The target is a TPR-like protein from Bacillariaceae.

Target sequence: MVATCYKENWSIVFDSSIQRIEEQFQPSQLDNIILLNQPLIQRDEEEEYNNSVLKKILNDVQDAQTRYGLGHEKVAVSYSALGLIRLHMQRDPEAARRCHEYALTIFREKRLAKQIATTLNDIAFCYERLNLPDVALQHYGHSLRIFESERISEDNPQLISTRRAILRMQRR

Starting binder: MKELRELIEAYRKTPPKSDEEAFRQNEEIIKDLERLLKKPLSDEERENIEAVIRAYKKLAAESDDD

Predicted starting complex, target first:
Amino acid sequence: MVATCYKENWSIVFDSSIQRIEEQFQPSQLDNIILLNQPLIQRDEEEEYNNSVLKKILNDVQDAQTRYGLGHEKVAVSYSALGLIRLHMQRDPEAARRCHEYALTIFREKRLAKQIATTLNDIAFCYERLNLPDVALQHYGHSLRIFESERISEDNPQLISTRRAILRMQRR
Amino acid sequence: MKELRELIEAYRKTPPKSDEEAFRQNEEIIKDLERLLKKPLSDEERENIEAVIRAYKKLAAESDDD
């Protein structure tokens, strides 16, 4: 069952769009993209529902890649969604970080400042889970500077969360 | 949790055929998951459902920012 699910997820992720990924990224980035598309075996607790959620999100990622092409912002958003599942349900902050790094590459290419800032926060949170608070603080700081340069309202929930995260990291 | 699995499997079996259907499905998934949050849940079950909600909110909410 687990081996079958692993193979199904792997084949779903490796569709005809892989060539486009290779064209856009350096070899080390390509290795990260391949790792991002592998399902991780969670320990045995509620494995069946974790696998169902992972399968659905991977289908959503594949659908976005097929419909829009690998460099599209909707594909970046789908990888960001996958990163959240990797972190919170599979408890794999390194795999989650790599999903968000792929999304960040696209958002930077498209110059989508708000999405860059929120993705930096997602990456920073992965570094918190990796127990690297100095690196997390650097990413939260970068996000804050982008929110400030975009004149985002102080009432914005993401900005508030970023400021709280900075204070949290400074105490560690 | 069995309810989360059954919910997700139902949606997985009916893949959307267009961008508009995909957007609508994402919104429906969020609403269904928010109903699940109203049930008695362990801390872990709640965190998992909240993570799925956040994931689908990302899939549903592009372009509103700009």

Nothing here is measured: all structures and effects on binding are computed predictions.

## Design 1

Predicted affinity following R54W turns out far lower. In the starting binder, R54 on helix 3 hydrogen-bonds to target H88. With tryptophan, the complex cannot be modelled reliably, so we cannot tell whether the lost bond or the added bulk is responsible. The starting binder remains our reference for comparison.

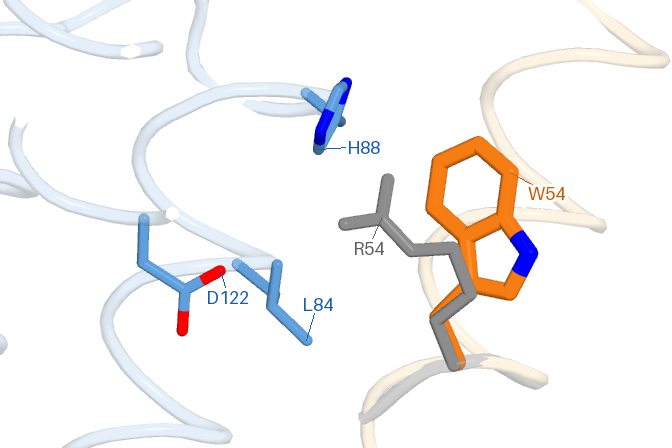
R54W near target L84, H88 and D122, with the old side chain gray, the new one orange and target residues blue. Dashes in these pictures mark polar contacts in a single prediction; the discussion ignores those that don't recur across predictions.

## Design 2

For this binder, L59F is predicted to help binding. Leucine and phenylalanine at this helix 3 position both rest against target D60, V77, S78 and A81. The larger ring may fill that patch more fully in this setting. This design becomes the reference.

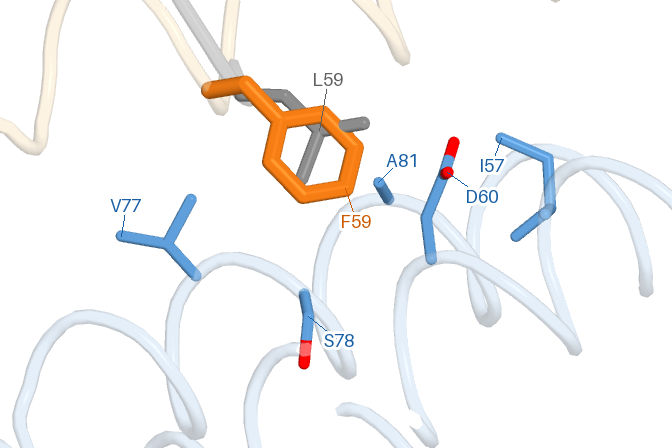
L59F with target I57, D60, V77, S78 and A81.

## Design 3

Here is how I8M+R12M fares: it is expected to bind better. On helix 1, M8 keeps isoleucine's contacts with target S52, V53 and K56. M12 still lies along target K55 and K56 and adds S52, which binder E9 lets go. Methionine also removes a positive charge beside K55, a possible benefit, though neither swap is tested alone. Both carry forward.

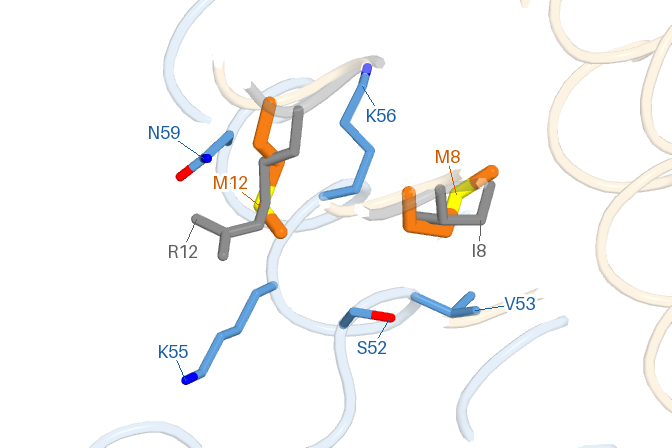
I8M and R12M with target S52, V53, K55, K56 and N59.

## Design 4

With mutant E9Q+N48V+Y56F, predicted binding is sharply diminished, and no dependable pose emerges. In the reference, E9 only grazes target S52, N48 leans on target M89, and Y56 packs against target I57 while hydrogen-bonding to D60. Phenylalanine lacks the hydroxyl for that bond, making it a suspect, but the other swaps could contribute. The reference stands.

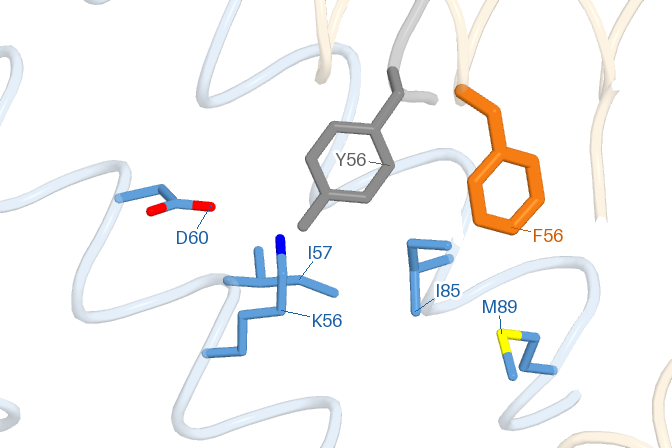
Y56F among target K56, I57, D60, I85 and M89.

## Design 5

All told, M8I+A55L is predicted to bind much more weakly, with no reliable placement on the target. M8I restores a residue that the starting complex accommodates. A55, on helix 3, sits against target A81 and I85, where leucine may be too large, although the pairing leaves this unproven. We keep neither swap.

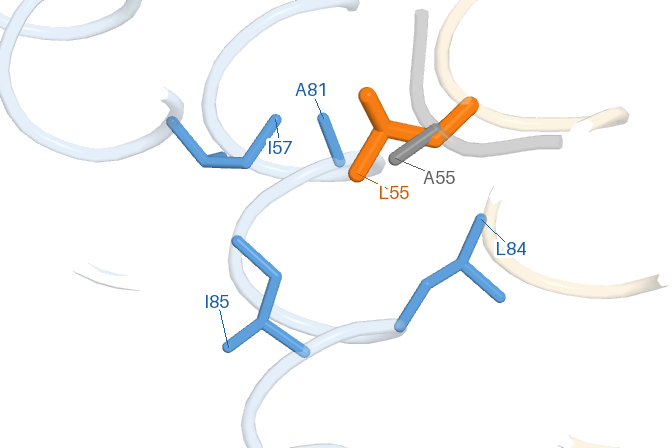
A55L with target I57, A81, L84 and I85.

## Design 6

Modelled affinity following M12R+R54V is lower. R12 stays against target K55 and K56 but trades S52 for N59. V54 touches target L84 and cannot make arginine's hydrogen bond to H88, while binder K58 loses contact with target A81. These losses may add up, and the reference is unchanged.

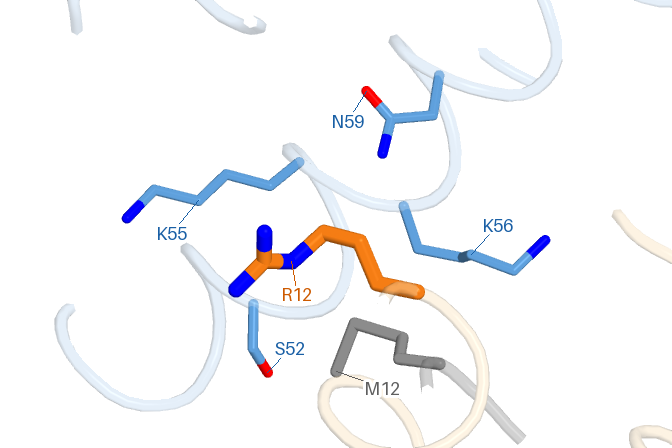
M12R beside target S52, K55, K56 and N59.

## Design 7

For this binder, Q25Y+N26Y+E62A+S63Y is expected to help binding. On helix 2, Y25 preserves glutamine's hydrogen bond to target K56, and Y26 just brushes D60. Positions 62 and 63, previously without steady contacts, now engage: A62 meets target V77, while Y63 packs against target Y68 and K74 and hydrogen-bonds to Y68. The backbone of binder P16 also bonds to target R67.

The broader interface plausibly explains the gain, though no single swap can claim it. This is the new reference.

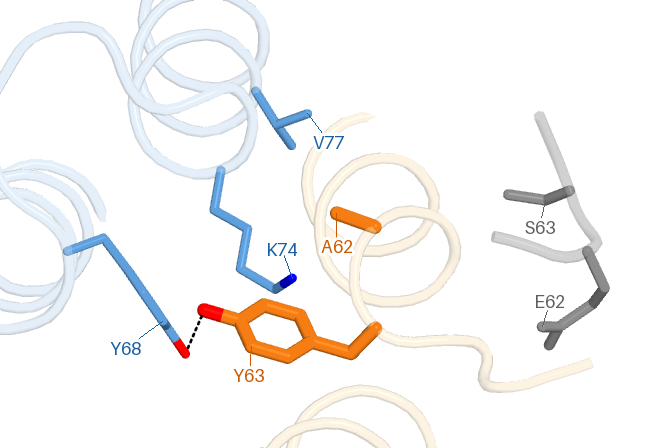
S63Y and E62A with target Y68, K74 and V77, the old binder laid onto the new pose.

## Design 8

The story with M12R+Y25W+A62S is that it binds worse in the prediction. R12 contacts target K55 and K56, where methionine contacts K56 and N59. W25 lies against target K56 without tyrosine's hydrogen bond. S62 keeps target V77 and adds a backbone bond to K74, but binder M1 leaves target Y49. Losing the bond from Y25 is one possible cause. None of these swaps is retained.

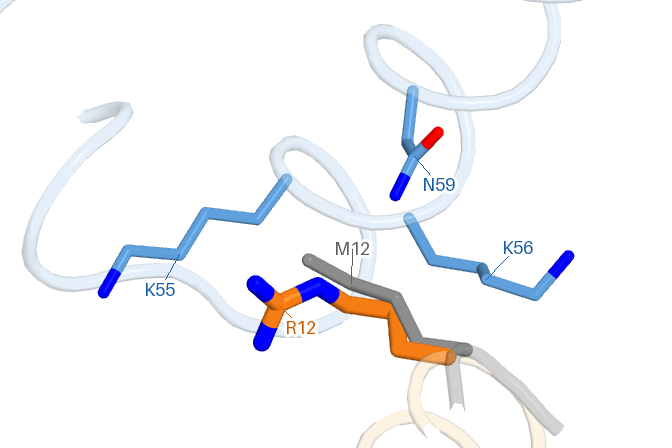
M12R with target K55, K56 and N59.

## Design 9

In mutant V52A+R54W+F59L, computed binding is enhanced. A52 still touches target V53, and L59 keeps phenylalanine's contacts with target D60, S78 and A81. W54 gives up the hydrogen bond to target H88 and packs against hydrophobic L84. Binder E47 gains a salt bridge to target R91, while binder M1 and L4 lose target Y49.

Recall that R54W alone is strongly unfavorable in the starting binder. Perhaps the smaller residues at 52 and 59 let helix 3 settle differently, though the earlier swaps may matter too. This design becomes the reference.

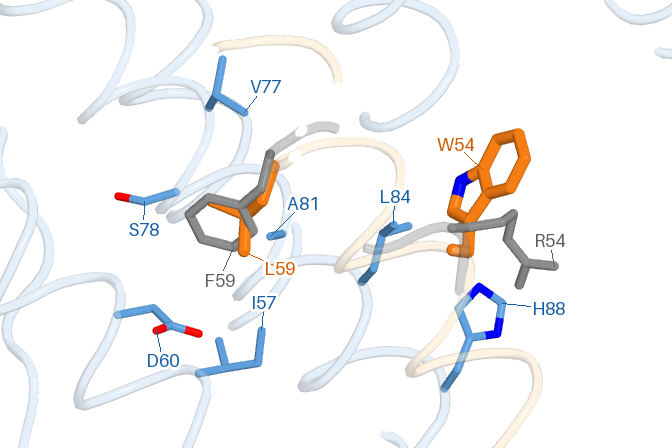
F59L and R54W with target I57, D60, V77, S78, A81, L84 and H88.

## Design 10

Taken together, M8I+M12R+Y26G is predicted to bind far more weakly, and its pose is uncertain. The swaps replace the methionines lying along target S52, V53, K55 and K56. Y26 hardly reaches target D60, but glycine is a poor helix former and could loosen helix 2. We cannot separate these effects, and the reference stays.

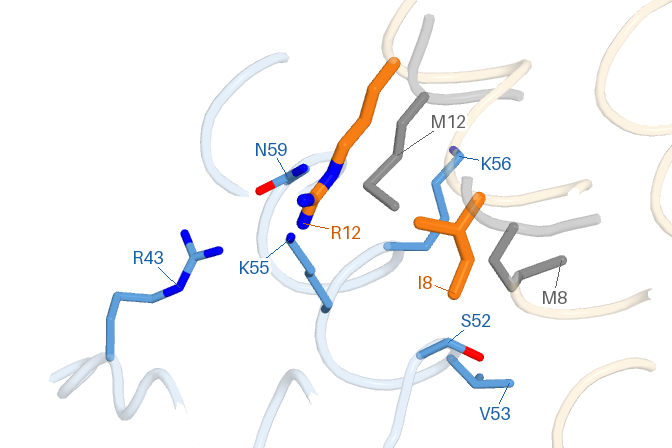
M8I and M12R with target R43, S52, V53, K55, K56 and N59, the variant laid onto the earlier design's pose.

## Design 11

Predicted affinity following L4N+I29N drops steeply. L4 packs against target V53, whereas N4 finds no steady partner. N29 turns a glancing contact with target K56 into a hydrogen bond. The pose shifts: binder Y25 and N48 gain bonds to target D60 and R91, respectively, but binder R5 leaves target Y49 and S52, and M8 leaves V53. The new polar contacts apparently cannot replace helix 1's packing. Both swaps are dropped.

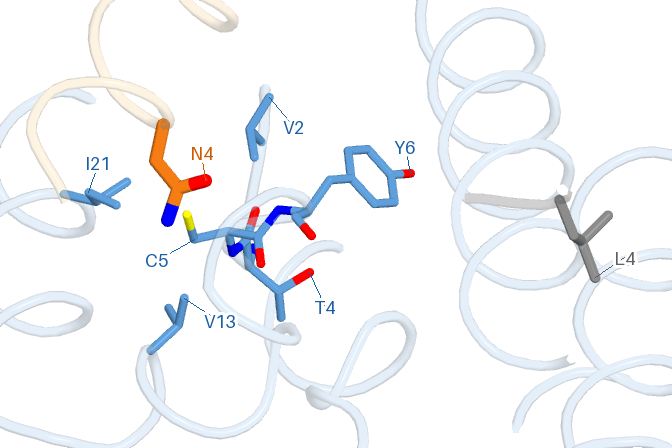
L4N with target V2, T4, C5, Y6, V13 and I21, the old binder laid onto the new pose.

## Design 12

For this binder, M12R is predicted to be roughly binding-neutral. Arginine keeps methionine's contact with target K56 and adds N59. Its charge sits near target K55, but binder E9 forms a salt bridge to that lysine, perhaps compensating. This suggests that the losses in designs 6, 8 and 10 owe more to the accompanying swaps or their setting. The reference keeps M12.

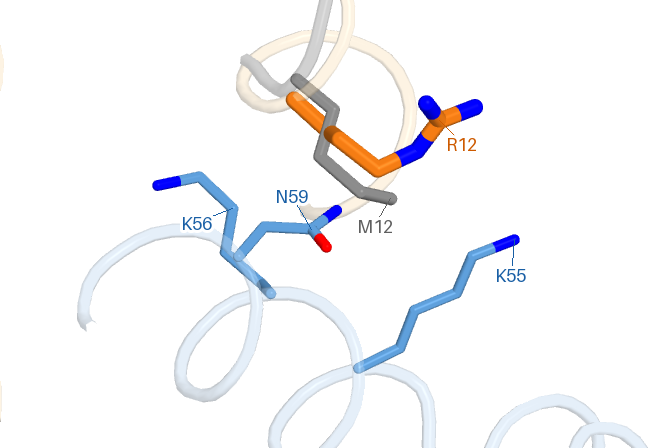
M12R near target K55, K56 and N59.

## Design 13

Here is the result for D19Y+N48L: it is expected to bind worse. D19, on helix 2, forms a salt bridge with target R67 and a hydrogen bond with Y68, whereas tyrosine only skims both. L48 keeps asparagine's contact with target M89, and binder R5 loses target Y49. The missing polar contacts are a plausible cause, though not isolated. The reference holds.

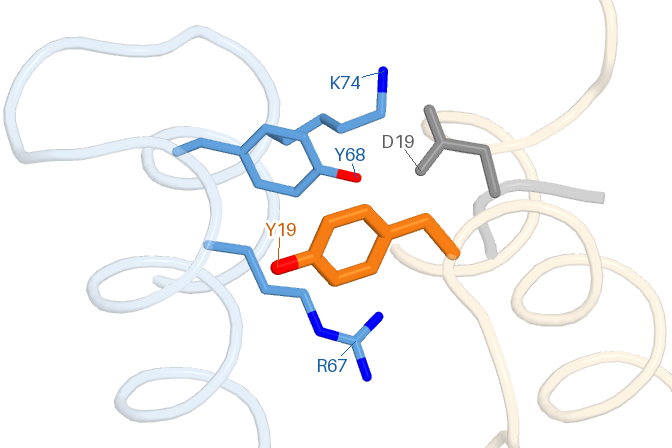
D19Y with target R67, Y68 and K74.

## Design 14

In mutant A51N+L59F, modelled binding is essentially preserved. Position 51 moves from target H88 to M89. F59 adds target I57 to leucine's contacts, and binder Y63 gains a hydrogen bond to target Y68. Target A81 gains binder K58 but loses binder A55. Unlike in design 2, phenylalanine comes with no net benefit, perhaps because of A51N or the changed surroundings. Neither swap is adopted.

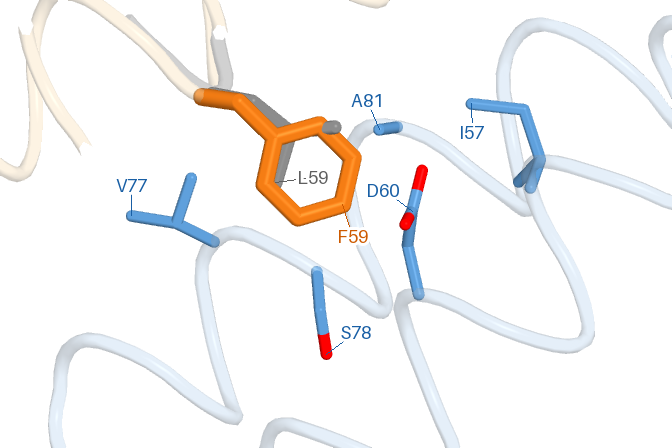
L59F among target I57, D60, V77, S78 and A81.

## Design 15

All told, D19N+Y26F is predicted to bind about as well as the reference. N19 loses the salt bridge to target R67 but keeps the hydrogen bond to Y68. F26, like tyrosine, scarcely contacts target D60. Set beside design 13, this suggests that a small hydrogen-bonding side chain matters more than charge at position 19. The reference is retained.

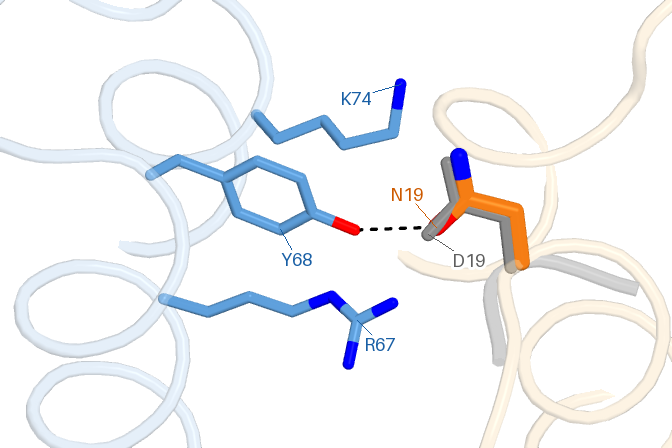
D19N beside target R67, Y68 and K74.

## Design 16

Computed affinity following M12V+P16H+E47D+A55M is far lower, and the binder adopts a different pose. V12 moves from target K55 and K56 to S52 and V53, and H16 loses proline's slight contact with R67. Position 47 switches its salt bridge from target R91 to R164. M55 contacts target L84 and I85 instead of A81 and I85. As in design 5, crowding at position 55 is plausible but unproven. These swaps are discarded.

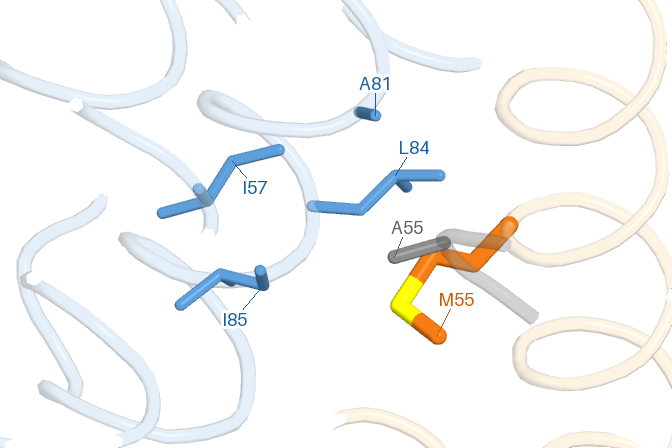
A55M with target I57, A81, L84 and I85.

## What this target wants

The best binder overall is design 9, with a confidently modelled interface and far better predicted binding than the start. It carries I8M+R12M+Q25Y+N26Y+V52A+R54W+E62A+S63Y, with position 59 back to leucine.

Final binder: MKELRELMEAYMKTPPKSDEEAFRYYEEIIKDLERLLKKPLSDEERENIEAAIWAYKKLAAAYDDD

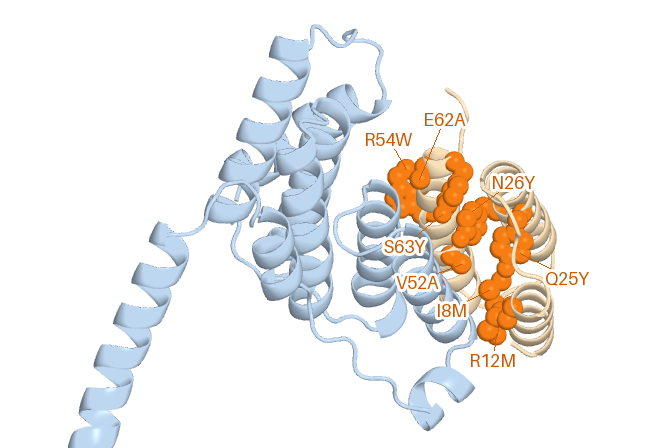
The whole final complex, with the target pale blue, the binder pale orange and side chains that differ from the start as orange spheres.

The predictions favor nonpolar packing from helix 1, with binder L4, M8 and M12 covering the target from S52 to K56, though arginine is tolerated at 12. On helix 2, they favor hydrogen-bonding side chains: aspartate or asparagine at 19 for target Y68, and tyrosine at 25 for target K56.

Helix 3 carries most of the interface. Here the predictions favor small residues at 52, 55 and 62, against target V53, A81 and V77, respectively, and leucine or phenylalanine at 59. Binder Y56 bonds to target D60, and Y63 packs against target Y68 and K74. Binder E47 and K58 supply charges complementary to target R91 and D122. Tryptophan at 54 can cover target L84, but only in a suitable background.

The predictions disfavor designs that enlarge A55, remove the hydroxyl of Y56, make L4 and I29 polar, or put tyrosine at 19 or glycine at 26. Each of these warnings comes from combined swaps, so the individual effects remain inferences.